User: What is the target, and where does the binder sit on it?

Advisor: The target is an FMN-binding domain-containing protein, or possibly one domain of it. The site spans strand and loop residues near its N-terminus, a loop in the middle of the chain, and the C-terminal helix and tail.

User: The binder is an antibody Fv, and these are the sequences.

Target: MQVRVTLARGRLTAIAVLKGEHREGPSADALARLTKRALAAQNAKIDAVSGATYTSEGYRSSLQSALDRAGG

Starting design: VH: QVQLQQPGTELVNPGASLKMSCKTSGYTFTYSHMHWVKQTPGQGLEWIGAIYLYNGKTSYSQKFKGKATLTTDTSSSTAYMQLSSLTSEDSAVYYCARSKIRTFEYWGQGTSVTVSS VL: QIVLTQSPSSLAVSVGEKVTLSCKSSQSVFSEEFEINFLAWYQQKSGRSPKLLLHWASTRASGVPDRFTGSGSGTDFTLTISSVKAEDLAVYYCQQQGSRPYTFGGGTKLEIK

Computed backbone of the complex, before any changes:
């Protein structure tokens, strides 16, 4: 899974999932929920979505990698 | 309000080591870097290095490798810089600064280090 | 290592004048991944630590008056003070965070006539 982050005014404003994602069913819903949680938290330290453990872990790992690159 | 507290003045002997502190008050947020900056009248502002508060990973300017060592103590919300084998060239003001997405948003008041002869 | 060259090295102006300070980078500080110019401006008054004025070339830090504006991209950046006040007496530094080691310009000393 690969994500792209958008930064503005000193904060995280958007997260786009680019690869390995499903746009229907439980995976699509899980990605939307994880994105909402990450934007609210402003980090990758977010709760997994019940029933989507692998999707949640892939998302967290990919988001953490993008945030690490953003911090320089 | 976030504040970074540093000791104001350190007088040390040549050849000694000095471990200076930078204590964060206000909160203990972990998704930022703590940076250290040296300021002298002749050299201006020089970036020494950074420690990523999330995982403790360090990065140093080549000039300061072997001179500076950065550590943290998350239980006390304190970052440390140790300077080794002090000489008169190490006499300077040393700042800690906390970054958010690379921007040095908060600065300590600086520690003035004098290496006596 | 990216070298930042600030000009002028010093200037003296009267209250109410507009000033423009230059910072030129030896390499681009633009990040394609984040679409950000990683350049910041700091104000340092005598005996004090640096204070963030602008980051990402043009984003004003919280509490910074709107008379301070930043512009530029890639390698050429400016800090503009639209109407200088007596309290603006300071040295102004640019800093790049495009790549490590992060580096600072040599500063511009602003004096008030």
């Amino acid at each position: 899974m690969q994500v792209r982050v958008t930064l503005a005014r000193g904060r995280l404003t958007a997260i786009a999932v680019l690869k390995g994602e499903h746009r229907e069913g439980p995976s699509a819903d899980a990605l939307a929920r994880l994105t909402k949680r990450a934007l609210a938290a402003q980090n990758a330290k977010i709760d997994a979505v019940s029933g989507a453990t692998y999707t949640s872990e892939g998302y967290r790992s990919s988001l953490q990698s993008a945030l690490d690159r953003a911090g320089g | 309000q976030v504040q970074l507290q540093q000791p104001g003045t350190e007088l040390v002997n040549p050849g000694a080591s000095l471990k200076m502190s930078c204590k964060t008050s206000g909160y203990t947020f972990t998704y930022s870097h703590m940076h250290w900056v040296k300021q002298t009248p002749g050299q201006g502002l020089e970036w020494i290095g950074a420690i990523y508060l999330y995982n403790g990973k360090t990065s140093y300017s080549q000039k300061f490798k072997g001179k500076a060592t950065l550590t943290t103590d998350t239980s006390s919300s304190t970052a440390y810089m140790q300077l080794s084998s002090l000489t008169s060239e190490d006499s300077a003001v040393y700042y800690c600064a906390r970054s958010k997405i690379r921007t040095f948003e908060y600065w300590g008041q600086g520690t003035s280090v004098t290496v006596s002869s | 290592q990216i070298v930042l060259t600030q000009s002028p090295s010093s200037l003296a102006v009267s209250v109410g004048e507009k000033v423009t300070l230059s910072c030129k980078s030896s390499q681009s500080v633009f990040s394609e991944e984040f679409e950000i110019n990683f350049l910041a401006w700091y104000q340092q008054k005598s005996g004090r630590s640096p204070k963030l004025l602008l980051h990402w070339a043009s984003t004003r830090a919280s509490g910074v008056p709107d008379r301070f504006t930043g512009s530029g991209s890639g390698t050429d950046f400016t800090l503009t003070i639209s109407s200088v006040k007596a309290e603006d007496l300071a040295v102004y530094y640019c800093q790049q965070q495009g790549s490590r080691p992060y580096t600072f310009g040599g500063g511009t000393k602003l004096e008030i006539k």

Advisor: Numbering runs sequentially along each chain, without an antibody numbering scheme. Binder residues are marked heavy or light, and all others belong to the target. Every structure and binding effect here is a computational prediction, with no experimental measurement behind it.

User: What does heavy Y31E, in CDR-H1, do?

Advisor: Predicted binding is improved. Heavy Tyr31 rests against Lys45, whereas the glutamate lies against Asn43 and, in some models, forms a salt bridge with Lys45. An acid plausibly suits this polar, positively charged spot better than a ring does. This candidate becomes the parent sequence, the basis for further mutations.

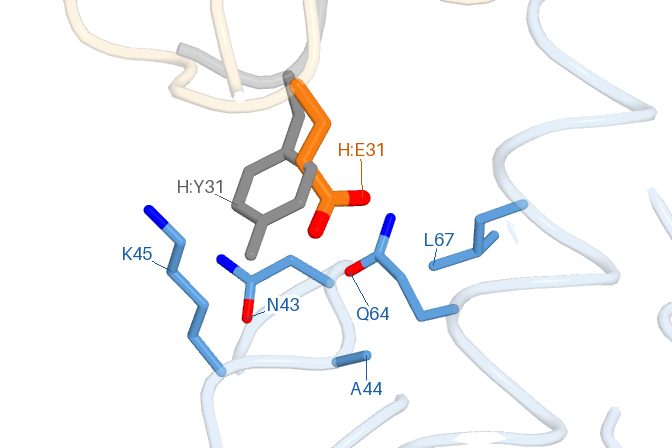
Heavy Y31E near Asn43 and Lys45, with the old side chain gray, the new one orange and target residues blue. The close-ups each come from a single predicted structure, whose polar contacts are dashed; the text counts only contacts that most of the models share.

User: How about heavy Y52N, in CDR-H2?

Advisor: Computed binding goes down. Heavy Tyr52 lies against Asp68 on the helix and hydrogen-bonds to it. Asparagine can also donate a hydrogen bond, but it only grazes Asp68, probably because it is too short. The tyrosine stays.

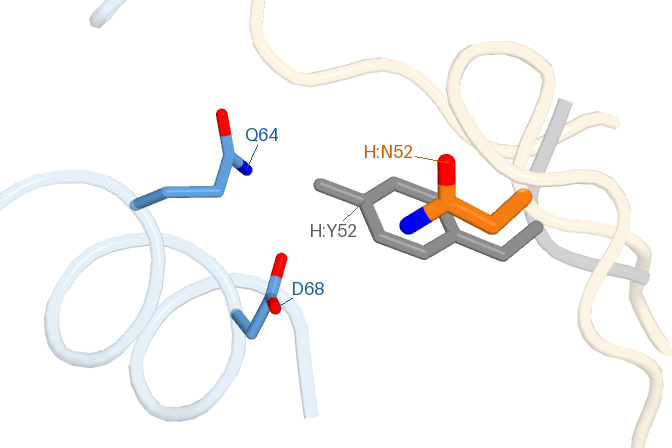
Heavy Y52N beside Gln64 and Asp68.

User: And heavy Y54G, in the same loop?

Advisor: Predicted binding is essentially unchanged. Glycine gives up the contacts of heavy Tyr54 with Lys45 and Gln64. Heavy Tyr52 also loses Asp68 and light Trp56 loses Arg9, while heavy Ile101 gains Gly10. The contacts don't explain why these losses cost so little. The parent sequence is kept.

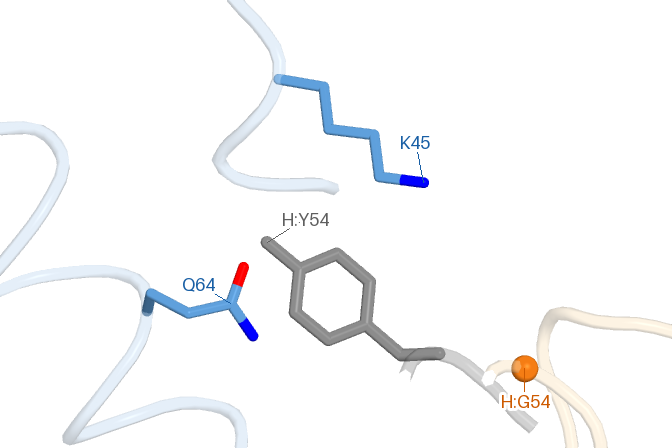
Heavy Y54G with Lys45 and Gln64.

User: What happens with light E33D, in CDR-L1?

Advisor: It is expected to reduce affinity sharply. Light Glu33 lies along Arg69 and forms a salt bridge with it, but with aspartate the complex cannot be modelled reliably. The charge is the same, so the extra methylene of glutamate may be needed for reach. Glutamate is retained.

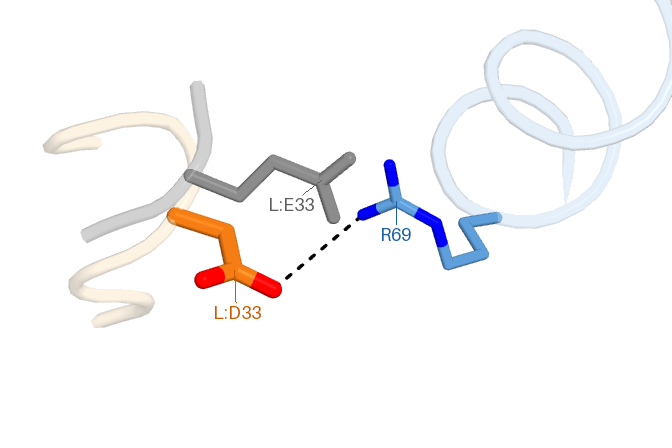
Light E33D next to Arg69.

User: What about heavy I101Y, in CDR-H3?

Advisor: This mutation is predicted to boost binding. Heavy Ile101 touches Leu7 and Ala70. Tyrosine keeps both and extends to Gly10, Arg11 and Leu67, apparently filling more of the largely nonpolar patch between the N-terminal strands and the helix. The gain comes even though heavy His33 loses contact with Gly71, heavy Tyr54 with Gln64, and light Phe34 with Leu7. Heavy Tyr101 joins heavy Glu31 in the parent sequence.

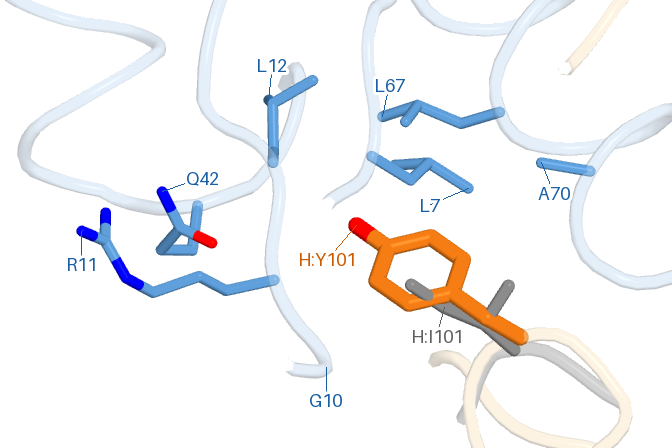
Heavy I101Y among Leu7, Gly10, Arg11, Leu67 and Ala70.

User: How does heavy K100N + heavy Y101N fare?

Advisor: Computed binding drops steeply, and no dependable bound structure emerges. In the parent sequence, heavy Lys100 only brushes Gly10, while heavy Tyr101 covers the nonpolar patch. Losing the ring is the likelier cause, but this candidate cannot separate the two mutations. Neither is kept.

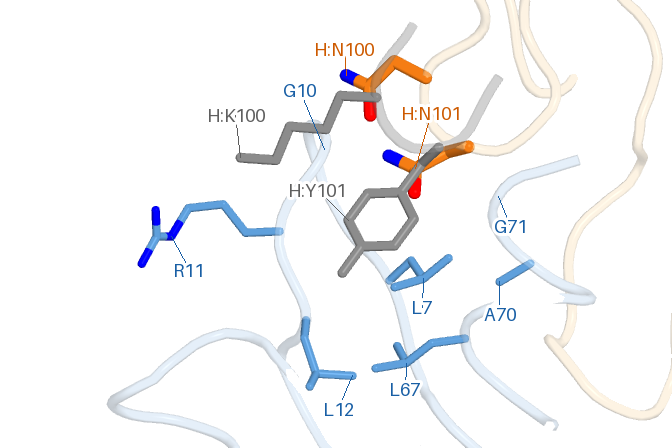
Heavy K100N + heavy Y101N with Leu7, Gly10, Arg11, Leu67 and Ala70.

User: And heavy E31M + heavy Y54R?

Advisor: Predicted binding is improved. Heavy Met31 trades the glutamate's salt bridge with Lys45 for contacts with Asn43 and Leu67. Heavy Arg54 lies against Gln64 and forms a salt bridge with Asp68, where the tyrosine only skimmed Lys45. Heavy His33 also regains Gly71 and hydrogen-bonds to its backbone.

A flexible nonpolar chain beside a leucine and a positive charge beside an aspartate both make chemical sense, though neither can be credited alone. Both mutations enter the parent sequence.

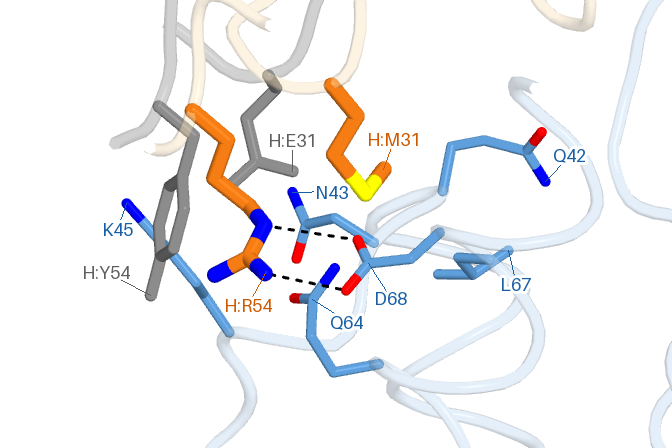
Heavy E31M + heavy Y54R with Asn43, Lys45, Gln64, Leu67 and Asp68.

User: What does heavy Y101N do by itself?

Advisor: It is predicted to diminish binding greatly. Of the residues that the tyrosine covers, asparagine keeps only Leu7, and the hydrogen bond from heavy His33 to Gly71 disappears. A small polar amide seems a poor match for this patch, and it could account for the earlier paired result too. The tyrosine remains.

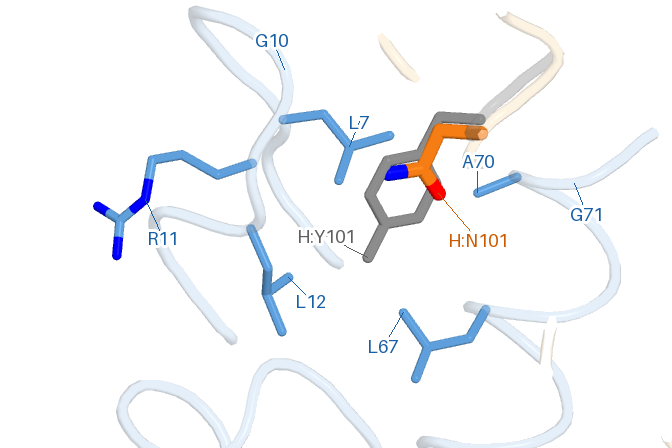
Heavy Y101N facing Leu7, Gly10, Arg11, Leu67 and Ala70.

User: What about light R100K, in CDR-L3?

Advisor: Computed binding holds about level. Lysine hydrogen-bonds to the backbone of the terminal Gly72, just as light Arg100 does, so either long, basic donor appears to serve. The parent sequence keeps arginine.

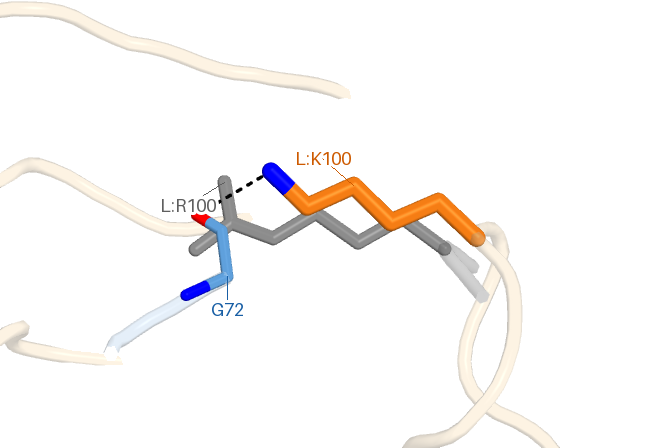
Light R100K beside Gly72.

User: How does light F34I, in CDR-L1, compare?

Advisor: Predicted binding is strongly reduced. Light Phe34 nestles against Val5, Arg69 and Ala70, spanning strand and helix. With isoleucine, the placement of the antibody becomes uncertain. Both side chains are hydrophobic, so the size and flat face of the ring probably matter. Phenylalanine stays.

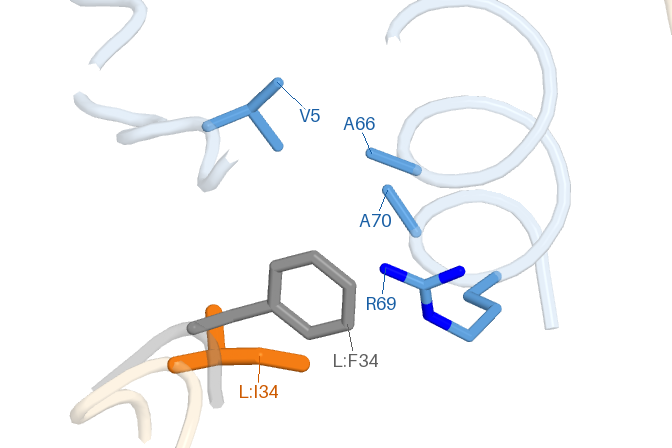
Light F34I, laid onto the parent sequence's pose, with Val5, Ala66, Arg69 and Ala70.

User: And heavy K100G, in CDR-H3?

Advisor: Computed binding goes down. Heavy Lys100 has only a glancing contact with Gly10, and the glycine has one with Gly71. The clearer changes are elsewhere: heavy Tyr101 loses Leu67, and heavy His33 loses its hydrogen bond to Gly71. Glycine may loosen the loop that positions the tyrosine. The mutation is not carried forward.

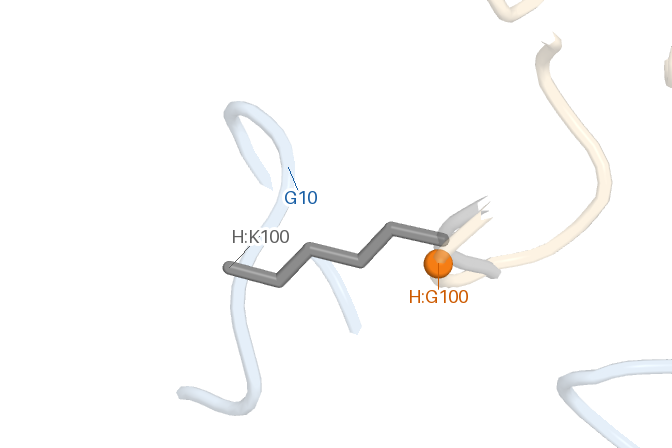
Heavy K100G near Gly10.

User: What is the effect of light Y102G, in CDR-L3?

Advisor: A large loss of affinity is expected. Light Tyr102 only brushes Gly71 and Gly72, and glycine makes no consistent contact, but the surrounding interface rearranges. Heavy His33 lets go of Gly71, and heavy Arg102 loses its hydrogen bond to the Ala70 backbone.

New contacts do not compensate: heavy Tyr52 hydrogen-bonds to Gln64, while heavy Tyr101 touches Gly72 and makes a backbone hydrogen bond with Gly71. Glycine may leave the loops around the target's tail too flexible. The parent sequence stands.

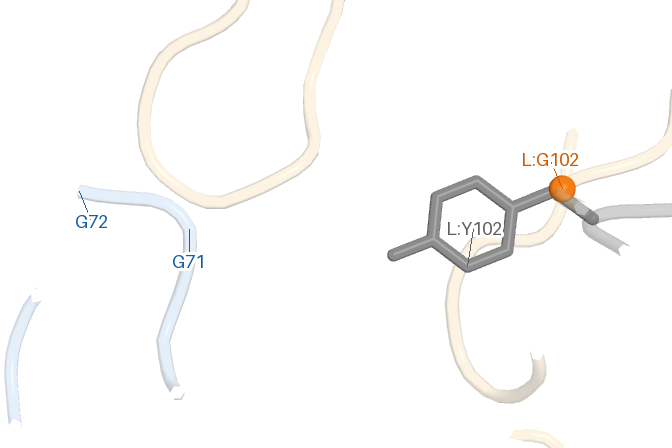
Light Y102G with Gly71 and Gly72.

User: How about heavy Y101F?

Advisor: Predicted binding is about the same. Phenylalanine touches Leu7, Gly10, Arg11, Leu67 and Ala70, just as tyrosine does, which suggests that the hydroxyl adds little. With no clear gain, tyrosine is retained.

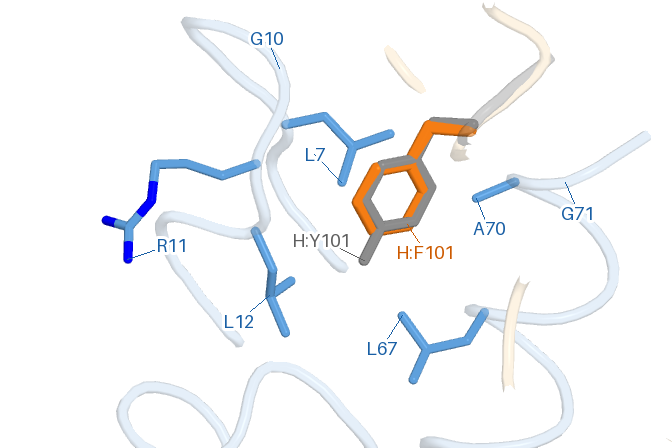
Heavy Y101F among Leu7, Gly10, Arg11, Leu67 and Ala70.

User: And light Y102N?

Advisor: Computed binding hardly moves. The tyrosine's faint contact with Gly71 and Gly72 disappears, and asparagine makes no lasting contact of its own. The ring thus seems dispensable, and the glycine result more likely reflects backbone flexibility or the lack of any side chain. The parent sequence stays as it is.

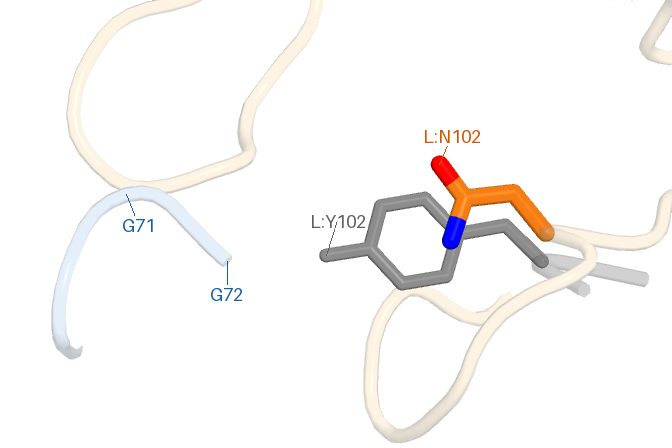
Light Y102N near Gly71 and Gly72.

User: What does heavy Y101H do?

Advisor: It is expected to reduce affinity. Histidine keeps Leu7 but loses Gly10, Arg11, Leu67 and Ala70, and heavy His33 no longer hydrogen-bonds to Gly71. Aromaticity alone appears insufficient when the ring is smaller and more polar. This candidate is set aside.

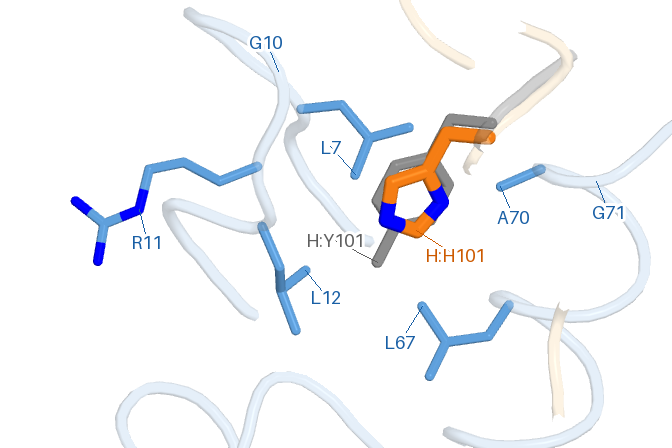
Heavy Y101H with Leu7, Gly10, Arg11, Leu67 and Ala70.

User: What about heavy Y101A?

Advisor: Predicted binding falls sharply, and the models give no trustworthy arrangement of the complex. Alanine is nonpolar, but a methyl group presumably cannot span the space from Leu7 to Leu67 that tyrosine occupies. Tyrosine is kept.

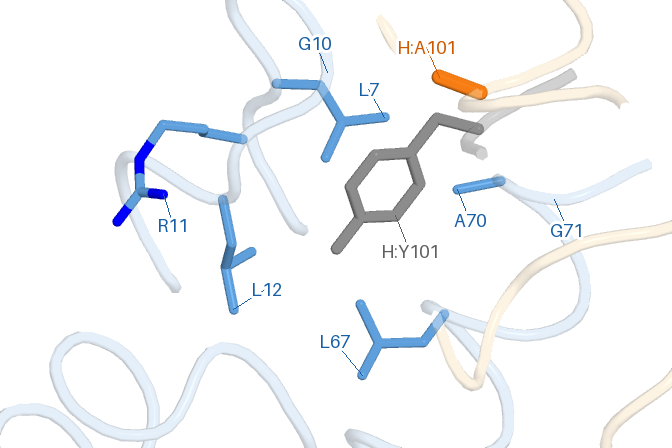
Heavy Y101A facing Leu7, Gly10, Arg11, Leu67 and Ala70.

User: How does heavy R102H + light Y102M fare?

Advisor: The pair is predicted to diminish binding severely, leaving the bound structure uncertain. Heavy Arg102, in CDR-H3, hydrogen-bonds to the backbone of Arg69 and Ala70 and lies against Gly71 and Gly72. Arginine suits the free carbonyls at a helix's C-terminal end, whereas histidine is shorter and mostly neutral.

Light Tyr102 only grazes the tail and tolerates asparagine, so suspicion falls on the heavy mutation, although it is not tested alone. Neither is adopted.

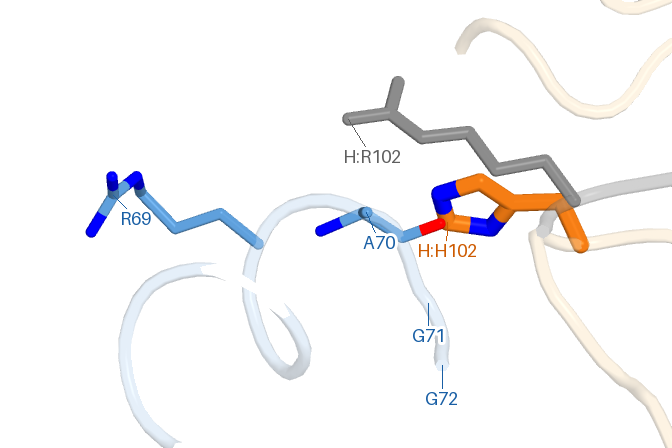
Heavy R102H beside Arg69, Ala70, Gly71 and Gly72.

User: And heavy Y101L?

Advisor: Predicted binding is roughly unchanged. Leucine keeps Leu7 and Arg11 but gives up Gly10, Leu67 and Ala70, and the hydrogen bond from heavy His33 to Gly71 is lost. Meanwhile, light Phe34 gains Leu7 and light Thr59 gains Arg9, which may compensate.

A sizeable hydrophobic side chain can therefore serve without a ring. Isoleucine trails tyrosine in an earlier parent sequence, so shape may matter too. Tyrosine stays.

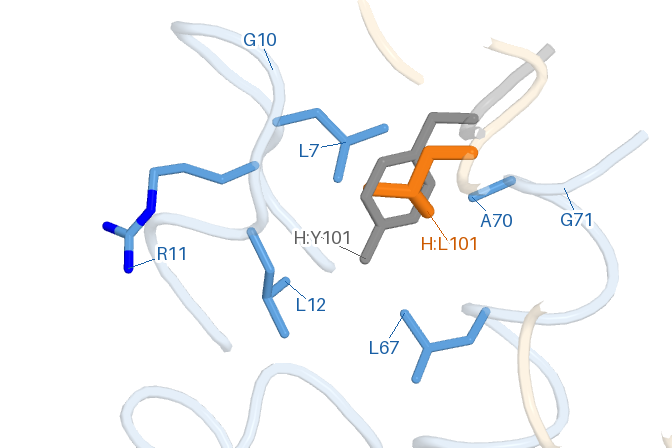
Heavy Y101L among Leu7, Gly10, Arg11, Leu67 and Ala70.

User: Which design comes out best overall?

Advisor: It is the one carrying heavy Y31M + heavy Y54R + heavy I101Y relative to the start, with the light chain unaltered. Its predicted binding is greatly improved over the starting design, and its interface is modelled with moderate confidence.

Final design: VH: QVQLQQPGTELVNPGASLKMSCKTSGYTFTMSHMHWVKQTPGQGLEWIGAIYLRNGKTSYSQKFKGKATLTTDTSSSTAYMQLSSLTSEDSAVYYCARSKYRTFEYWGQGTSVTVSS VL: QIVLTQSPSSLAVSVGEKVTLSCKSSQSVFSEEFEINFLAWYQQKSGRSPKLLLHWASTRASGVPDRFTGSGSGTDFTLTISSVKAEDLAVYYCQQQGSRPYTFGGGTKLEIK

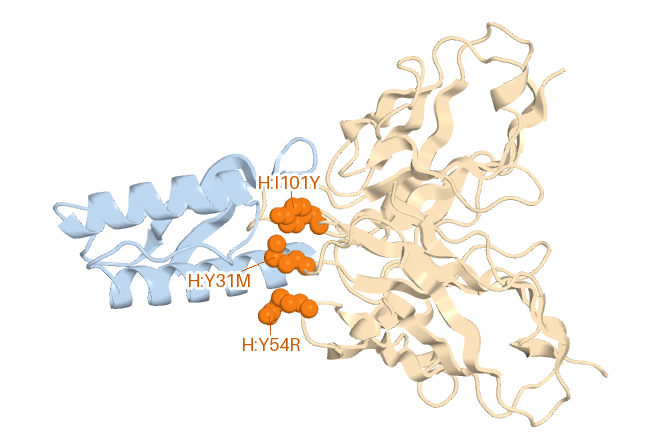
The whole final complex, with the target pale blue, the binder pale orange and the side chains that differ from the start as orange spheres.

User: What does this target want from a binder?

Advisor: The predictions favor nonpolar bulk between the N-terminal strands and the C-terminal helix. Heavy position 101 does best with tyrosine, phenylalanine or leucine, and light position 34 favors phenylalanine against Val5, Arg69 and Ala70. Light Ile36 and light Trp56 also cover Leu7, though neither is varied.

Around that core, they favor polar side chains with enough reach: light Glu33 for Arg69, heavy Tyr52 for Asp68, and arginine or lysine at light position 100 for Gly72. Heavy Arg102 at the helix end and heavy His33 at Gly71 supply backbone hydrogen bonds, although their individual contributions are not isolated. Heavy Met31 near Leu67 and heavy Arg54 near Asp68 are favored as a pair.

The predictions argue against small or more polar replacements at heavy position 101, isoleucine at light position 34, and shorter side chains at light position 33 or heavy position 52. They also disfavor glycine at heavy position 100 and light position 102, where residues that hardly meet the target may still hold the contacting loops in shape.